A tryptophan sat in a loop at this site, in a surface otherwise rich in lysine and arginine. The target was the signal recognition particle 19 kDa protein from Caldisphaera, and the binder a 64-residue minibinder.

Target sequence: MPKEDKYIIWPCYIDSAISKNNGRKISKGKAVLKPSIEEIINAAKKLGFNAVVEEKKYPRLWIDQTKRIVIPKVSKKRDLLIKISEEIIKARQKSK

Starting binder: PSPEEELWELKNEIQDEMIPAYEDMVEVIAKKKGGLTKEEEKKLAKAFNKLEDAFLKAVEEIMQ

This is the structural model for those sequences.
């Protein structure tokens, strides 16, 4: 079966308010507090990628985590997650 | 990278395979029933979370 050319990214993966057990996939120090789906889309766009939104429920957070992002496989997933988090942090800091 | 970080990354890679498979199984069930109620979805998610925890714990034991 051919591998899909895309990563699935849930907002909890990069959320500093979410524990590793509940789904965070990068260190808390590299994560961002409560990232919105819109912030993730915009960050991916700034990095040169088209992000597609899907409505799915994350099993461990099925009530509140109901949207996810599909983005091309262009690097290691952890590196991409960190870059997206960094872009959101940069965007938030520009408002100061 | 520390052995703890490498294990964490491995568990994340495995989970990335488990969640889509879970979603496919939920879809099979939903098609048979003509949809799922919120309580039925909750029941499946809880069952999957237990299965995932047990599987990832076994992975952790293998890697230590």
């Amino acid at each position: 079966m051919p591998k899909e050319d895309k990563y699935i990214i849930w907002p909890c993966y990069i959320d500093s308010a979410i524990s590793k057990n509940n789904g965070r996939k990068i260190s808390k120090g590299k994560a961002v507090l409560k990232p919105s789906i819109e912030e993730i889309i915009n960050a991916a766009k700034k990095l040169g990628f088209n992000a597609v939104v899907e409505e799915k429920k994350y099993p461990r957070l099925w009530i509140d985590q109901t949207k996810r992002i599909v983005i091309p496989k262009v690097s290691k997933k952890r590196d991409l997650l960190i870059k997206i988090s960094e872009e959101i942090i940069k965007a938030r800091q520009k408002s100061k | 990278p520390s052995p703890e970080e490498e294990l964490w990354e491995l568990k994340n890679e495995i989970q990335d395979e488990m969640i889509p498979a879970y979603e496919d199984m939920v879809e099979v069930i939903a098609k048979k029933k003509g949809g799922l109620t919120k309580e039925e979805e909750k029941k499946l998610a809880k069952a999957f979370n237990k299965l995932e925890d047990a599987f990832l714990k076994a992975v952790e034991e293998i890697m230590q």

All structures, and whether each edit helped or harmed binding, were computed predictions that no experiment checked.

Initially, the binder's first helix laid W8 against the target's K25 and R78, and paired E9, D16 and E23 with target R78, K77 and R68. Its second helix covered the target loop carrying P59, R60 and that tryptophan, W62. All edits refer to the binder.

The first design carried D16M, and the modelled interface deteriorated. Methionine rested against the target's Y13 and K25, which apparently did not repay the loss of aspartate's hydrogen bond to Y13 and salt bridge to K77.

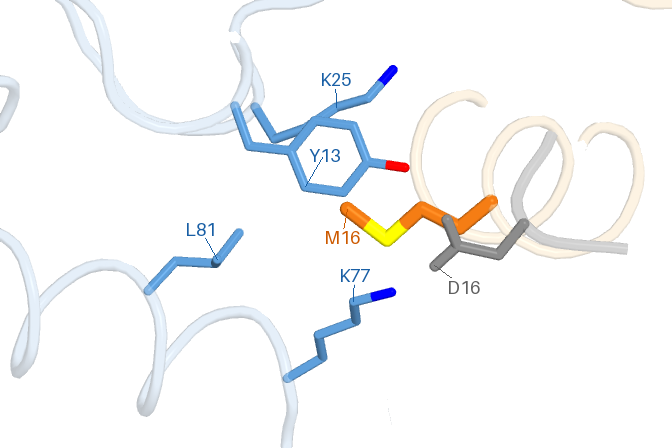
D16M beside target Y13, K25, K77 and L81, with the old side chain gray, the new one orange and target residues blue. Dashes in these pictures mark polar contacts in a single prediction; a bond that most other predictions lack is treated as absent in the text.

With E9H+K42F+A45F, the modelled interface deteriorated sharply. The binder could no longer be placed reliably. Losing the acid paired with target R78, or crowding target W62 with two phenylalanines, could each have been responsible.

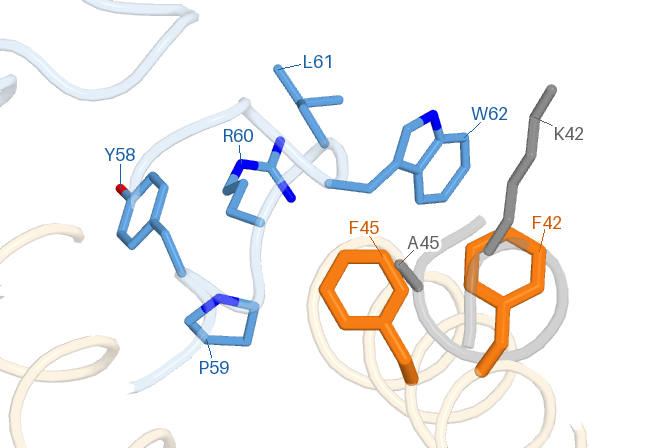
A45F and K42F near target P59, R60 and W62.

W8L+I19E+F48H also brought a large deterioration, leaving the binding mode uncertain. It shrank a broadly contacting tryptophan and made two hydrophobic partners of target P59 more polar, probably a poor match for a proline ring.

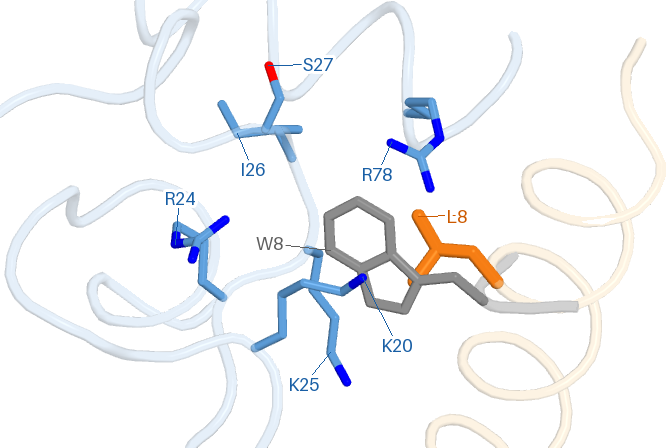
W8L, overlaid on the earlier design's pose, near target K20, K25 and R78.

Under W8M+E9K, the modelled interface deteriorated badly. No dependable pose emerged, but methionine lacks the flat indole surface, and lysine would be expected to repel the target's R78, which glutamate had attracted.

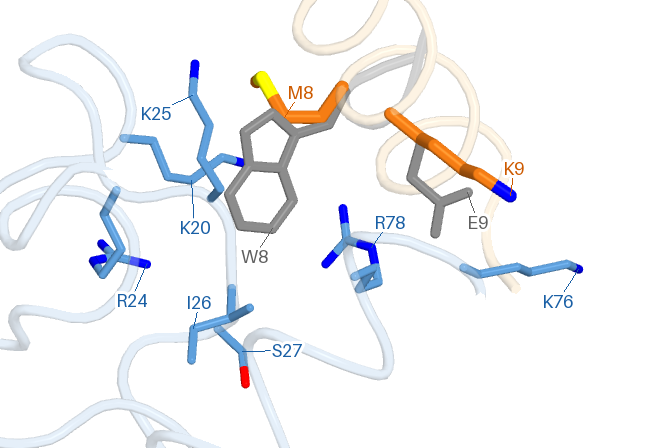
W8M+E9K, overlaid on the earlier design's pose, near target K25, K76 and R78.

K38R left the modelled interface essentially unchanged. Arginine lay against target W62, which lysine had only grazed, but the added contact brought no clear benefit and the edit was dropped.

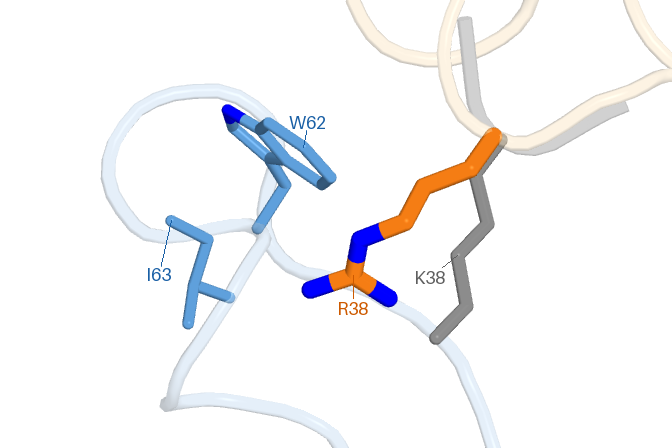
K38R beside target W62 and I63.

With E9L+Q15E, the modelled interface improved greatly, making this the best design so far. Binder Q15 had hydrogen-bonded to target K25; glutamate formed a salt bridge there and also hydrogen-bonded to and lay against target Y58. That plausibly outweighed the salt bridge to target R78 that L9 gave up. Both edits were carried forward.

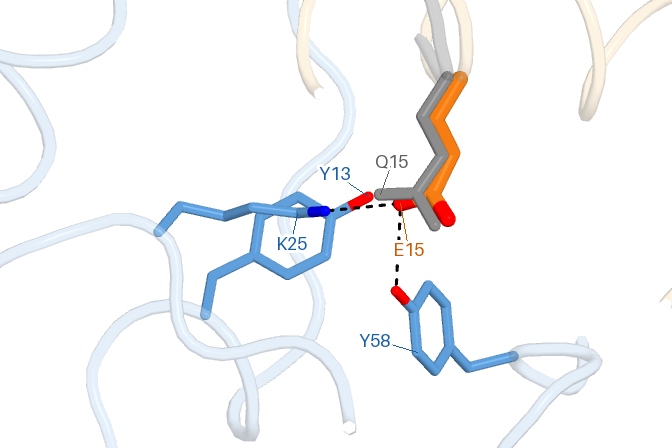
Q15E among target Y13, K25 and Y58.

Adding P20L made the modelled interface deteriorate. Leucine traded proline's contact with target K3 for P2 and I8. Contacts shifted along the helix too, with binder N12 switching its hydrogen bond from target K25 to K77, so no single cause stood out.

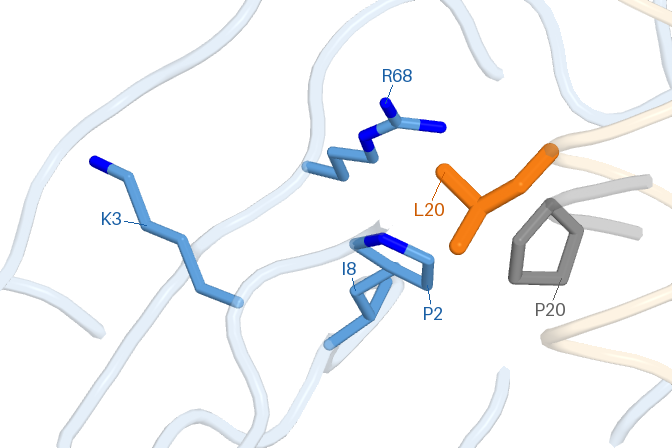
P20L near target P2, K3, I8 and R68.

N12D alone caused a steep deterioration. Aspartate replaced a hydrogen bond to target K25 with salt bridges to K25 and K77, which looked favorable. Binder W8 and P20 lost touch with target I26 and K3, respectively, but the contacts did not really explain the result.

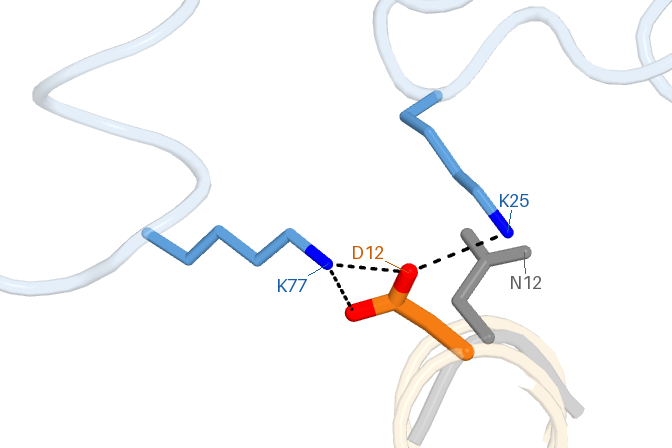
N12D with target K25 and K77.

The next design combined E15R+P20V+K42L, and its modelled interface deteriorated severely. Arginine lost glutamate's bonds to target K25 and Y58, valine found no lasting partner, and leucine stayed against target W62. Charge reversal near a lysine seemed the likeliest cause, though it was not isolated.

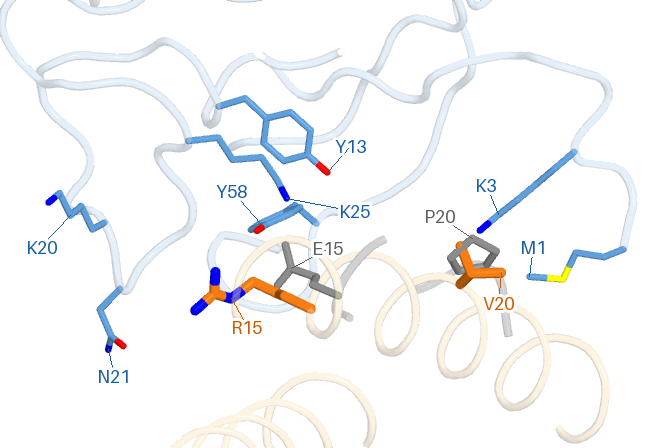
E15R and P20V near target K3, K25 and Y58.

A large deterioration followed I19L+E23G+A45G, and the binder's placement became unreliable. The edits reshaped the side chain against target W10, Y58 and P59, removed the acid paired with target R68, and introduced glycines, which tend to destabilize helices.

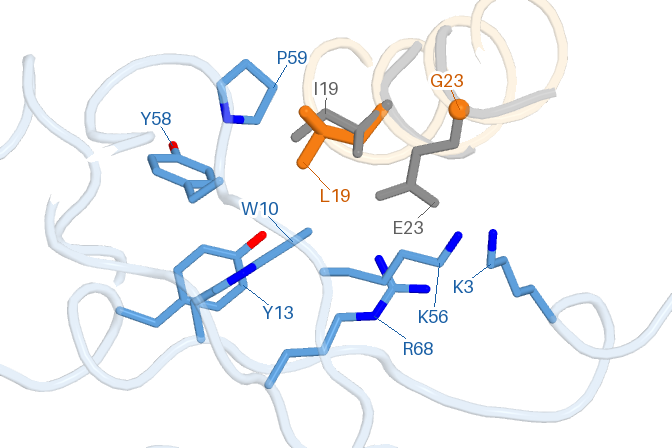
I19L and E23G, overlaid on the earlier design's pose, near target W10, Y58, P59 and R68.

On reverting position 15 with E15Q, the modelled interface deteriorated sharply. Glutamine hydrogen-bonded to target K25 but lost the salt bridge and the contacts with target Y58. Since binder L9 remained, this isolated the value of E15 and pointed to it as the source of the earlier gain.

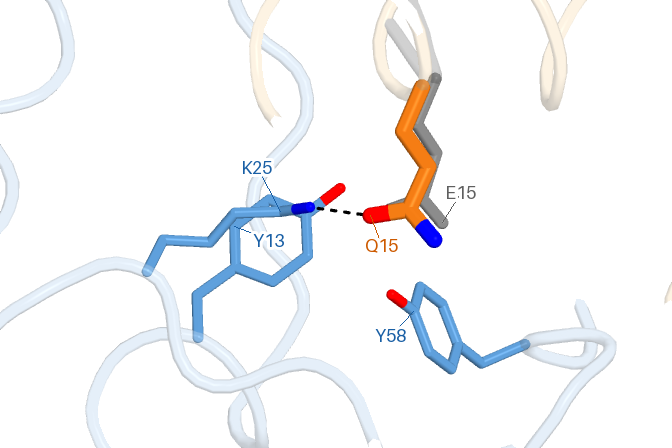
E15Q among target Y13, K25 and Y58.

A45R was enough to make the modelled interface deteriorate drastically. Alanine had sat against target W62, and with arginine no trustworthy pose remained, suggesting little room for a long, charged side chain.

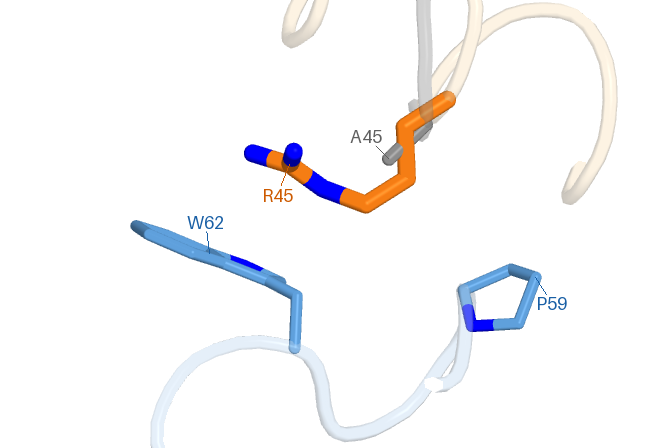
A45R beside target P59 and W62.

L9D improved the modelled interface and gave the new best design so far. Leucine had merely brushed target R78, whereas aspartate restored a salt bridge, presumably a better use of a position facing arginine.

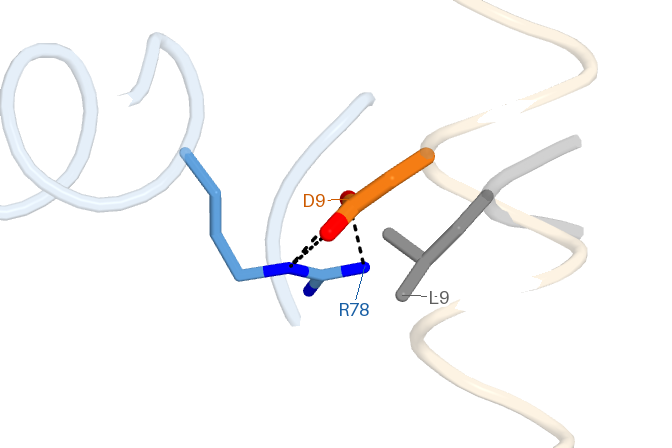
L9D beside target R78.

With E17R+E23K+F48L, the modelled interface deteriorated heavily, and no pose was convincing. Binder E17 had lacked a stable partner, but E23 had paired with target R68 and F48 had covered target P59. Repulsion and poorer packing may both have contributed.

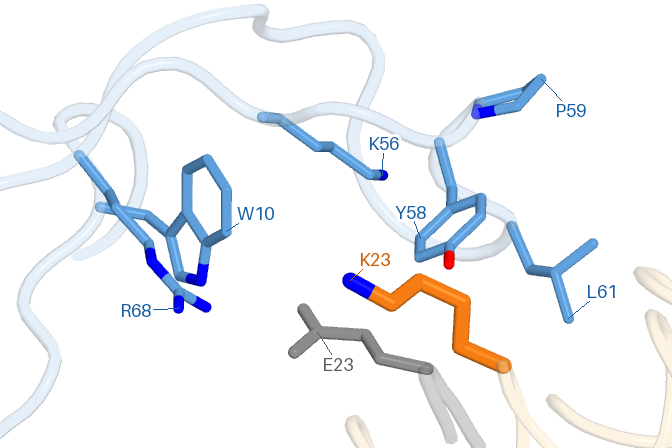
E23K near target W10, K56 and R68.

W8F+D9I+K42E produced a major deterioration, and the binder shifted position. Phenylalanine met the target's E4 and I8, where tryptophan had met K20, K25 and I26. Binder positions 9 and 42 lost their hold on target R78 and W62.

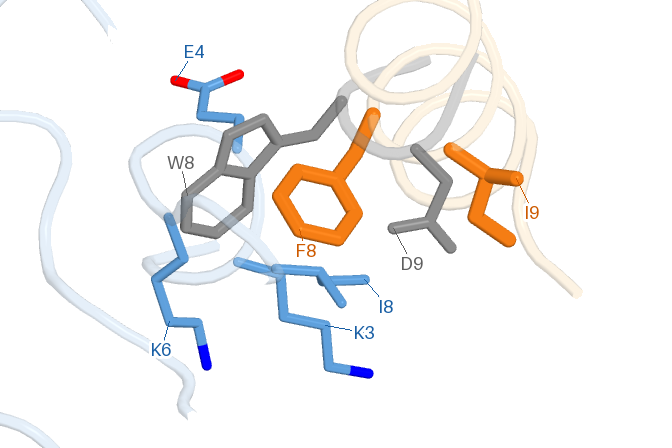
W8F and D9I near target K3, E4, K6 and I8, with the old binder overlaid on the new pose.

For E17L+E23R, too, the modelled interface deteriorated greatly, leaving the pose unresolved. Once more a base replaced the acid facing target R68, which suggested repulsion, although position 17 had changed both times.

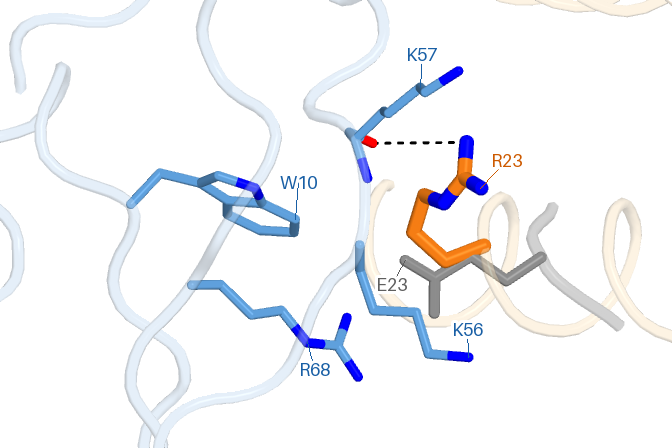
E23R near target W10, K56, K57 and R68.

N12D+P20L+K42E improved the modelled interface, and all three edits entered the best design so far. Binder D12 bridged target K25 and K77, L20 reached target I8, and E42 kept the contact with target W62. Binder W8 gained a hydrogen bond to the target's K25 backbone and binder E5 paired with target K76, while D9 lost its salt bridge. N12D and P20L had each hurt alone, when position 9 was leucine, so their effects apparently depended on the surrounding sequence; no single edit could take the credit.

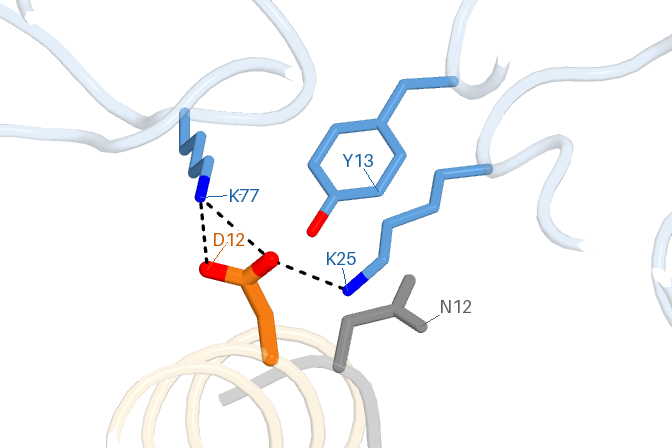
N12D among target Y13, K25 and K77.

After W8Y+E52D+D53Q, the modelled interface deteriorated steeply. Tyrosine kept the backbone hydrogen bond but lost contact with target K77 and L81. Binder D52 still paired with target R60, whereas Q53 hardly reached it. Either the smaller ring or the missing charge could have mattered.

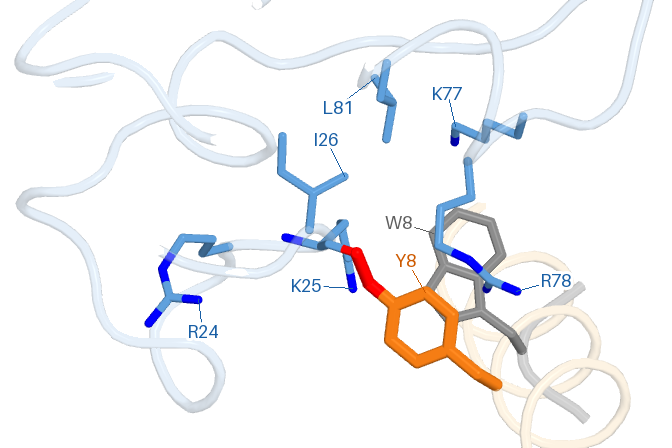
W8Y near target K25, K77, R78 and L81.

D12M+E15K+A45Y led to a large deterioration. Binder positions 12 and 15 lost their salt bridges, and the new lysine sat near the positive charge of target R60. Tyrosine spread over target K57, P59 and W62, but any benefit was evidently too small to compensate.

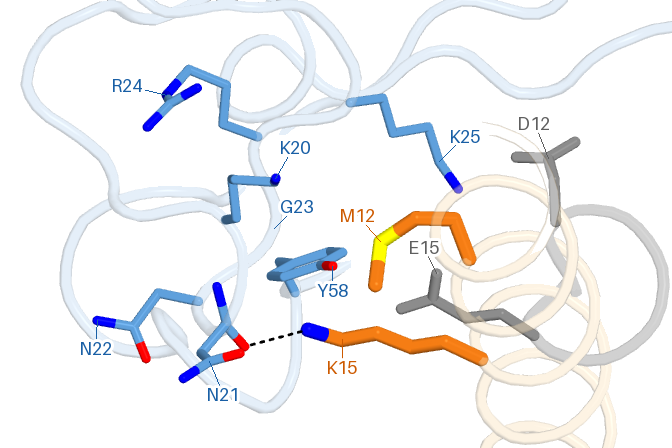
E15K and D12M near target N21, K25 and Y58.

The best design overall was the one produced by N12D+P20L+K42E. It differed from the start by E9D+N12D+Q15E+P20L+K42E, and its interface was confidently modelled and greatly improved.

Final binder: PSPEEELWDLKDEIEDEMILAYEDMVEVIAKKKGGLTKEEEEKLAKAFNKLEDAFLKAVEEIMQ

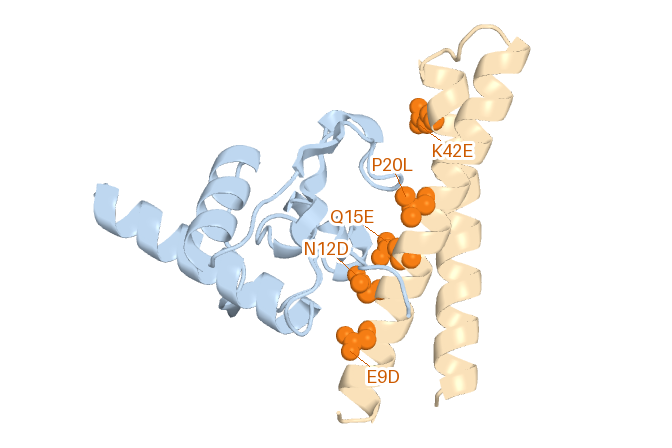
The final complex, with the target pale blue, the binder pale orange and side chains differing from the start as orange spheres.

The predictions favored acids facing this basic surface. The clearest case was binder E15, linking target K25 and Y58, followed by D16 against target K77. Binder E23 at target R68, and E52 and D53 at target R60, fitted the pattern but were changed only in combinations. Aspartate beat leucine at binder position 9, while D12 was favored only in company.

Between the charges, the models favored keeping the binder's large W8 ring against target K25, K77, R78 and L81, hydrophobic I19, Y22 and F48 around target P59, and a small residue at binder position 45 against target W62. They disfavored designs that put bases at binder positions 9, 15 or 23, shrank W8, added bulk at position 45, or placed glycines in the helices.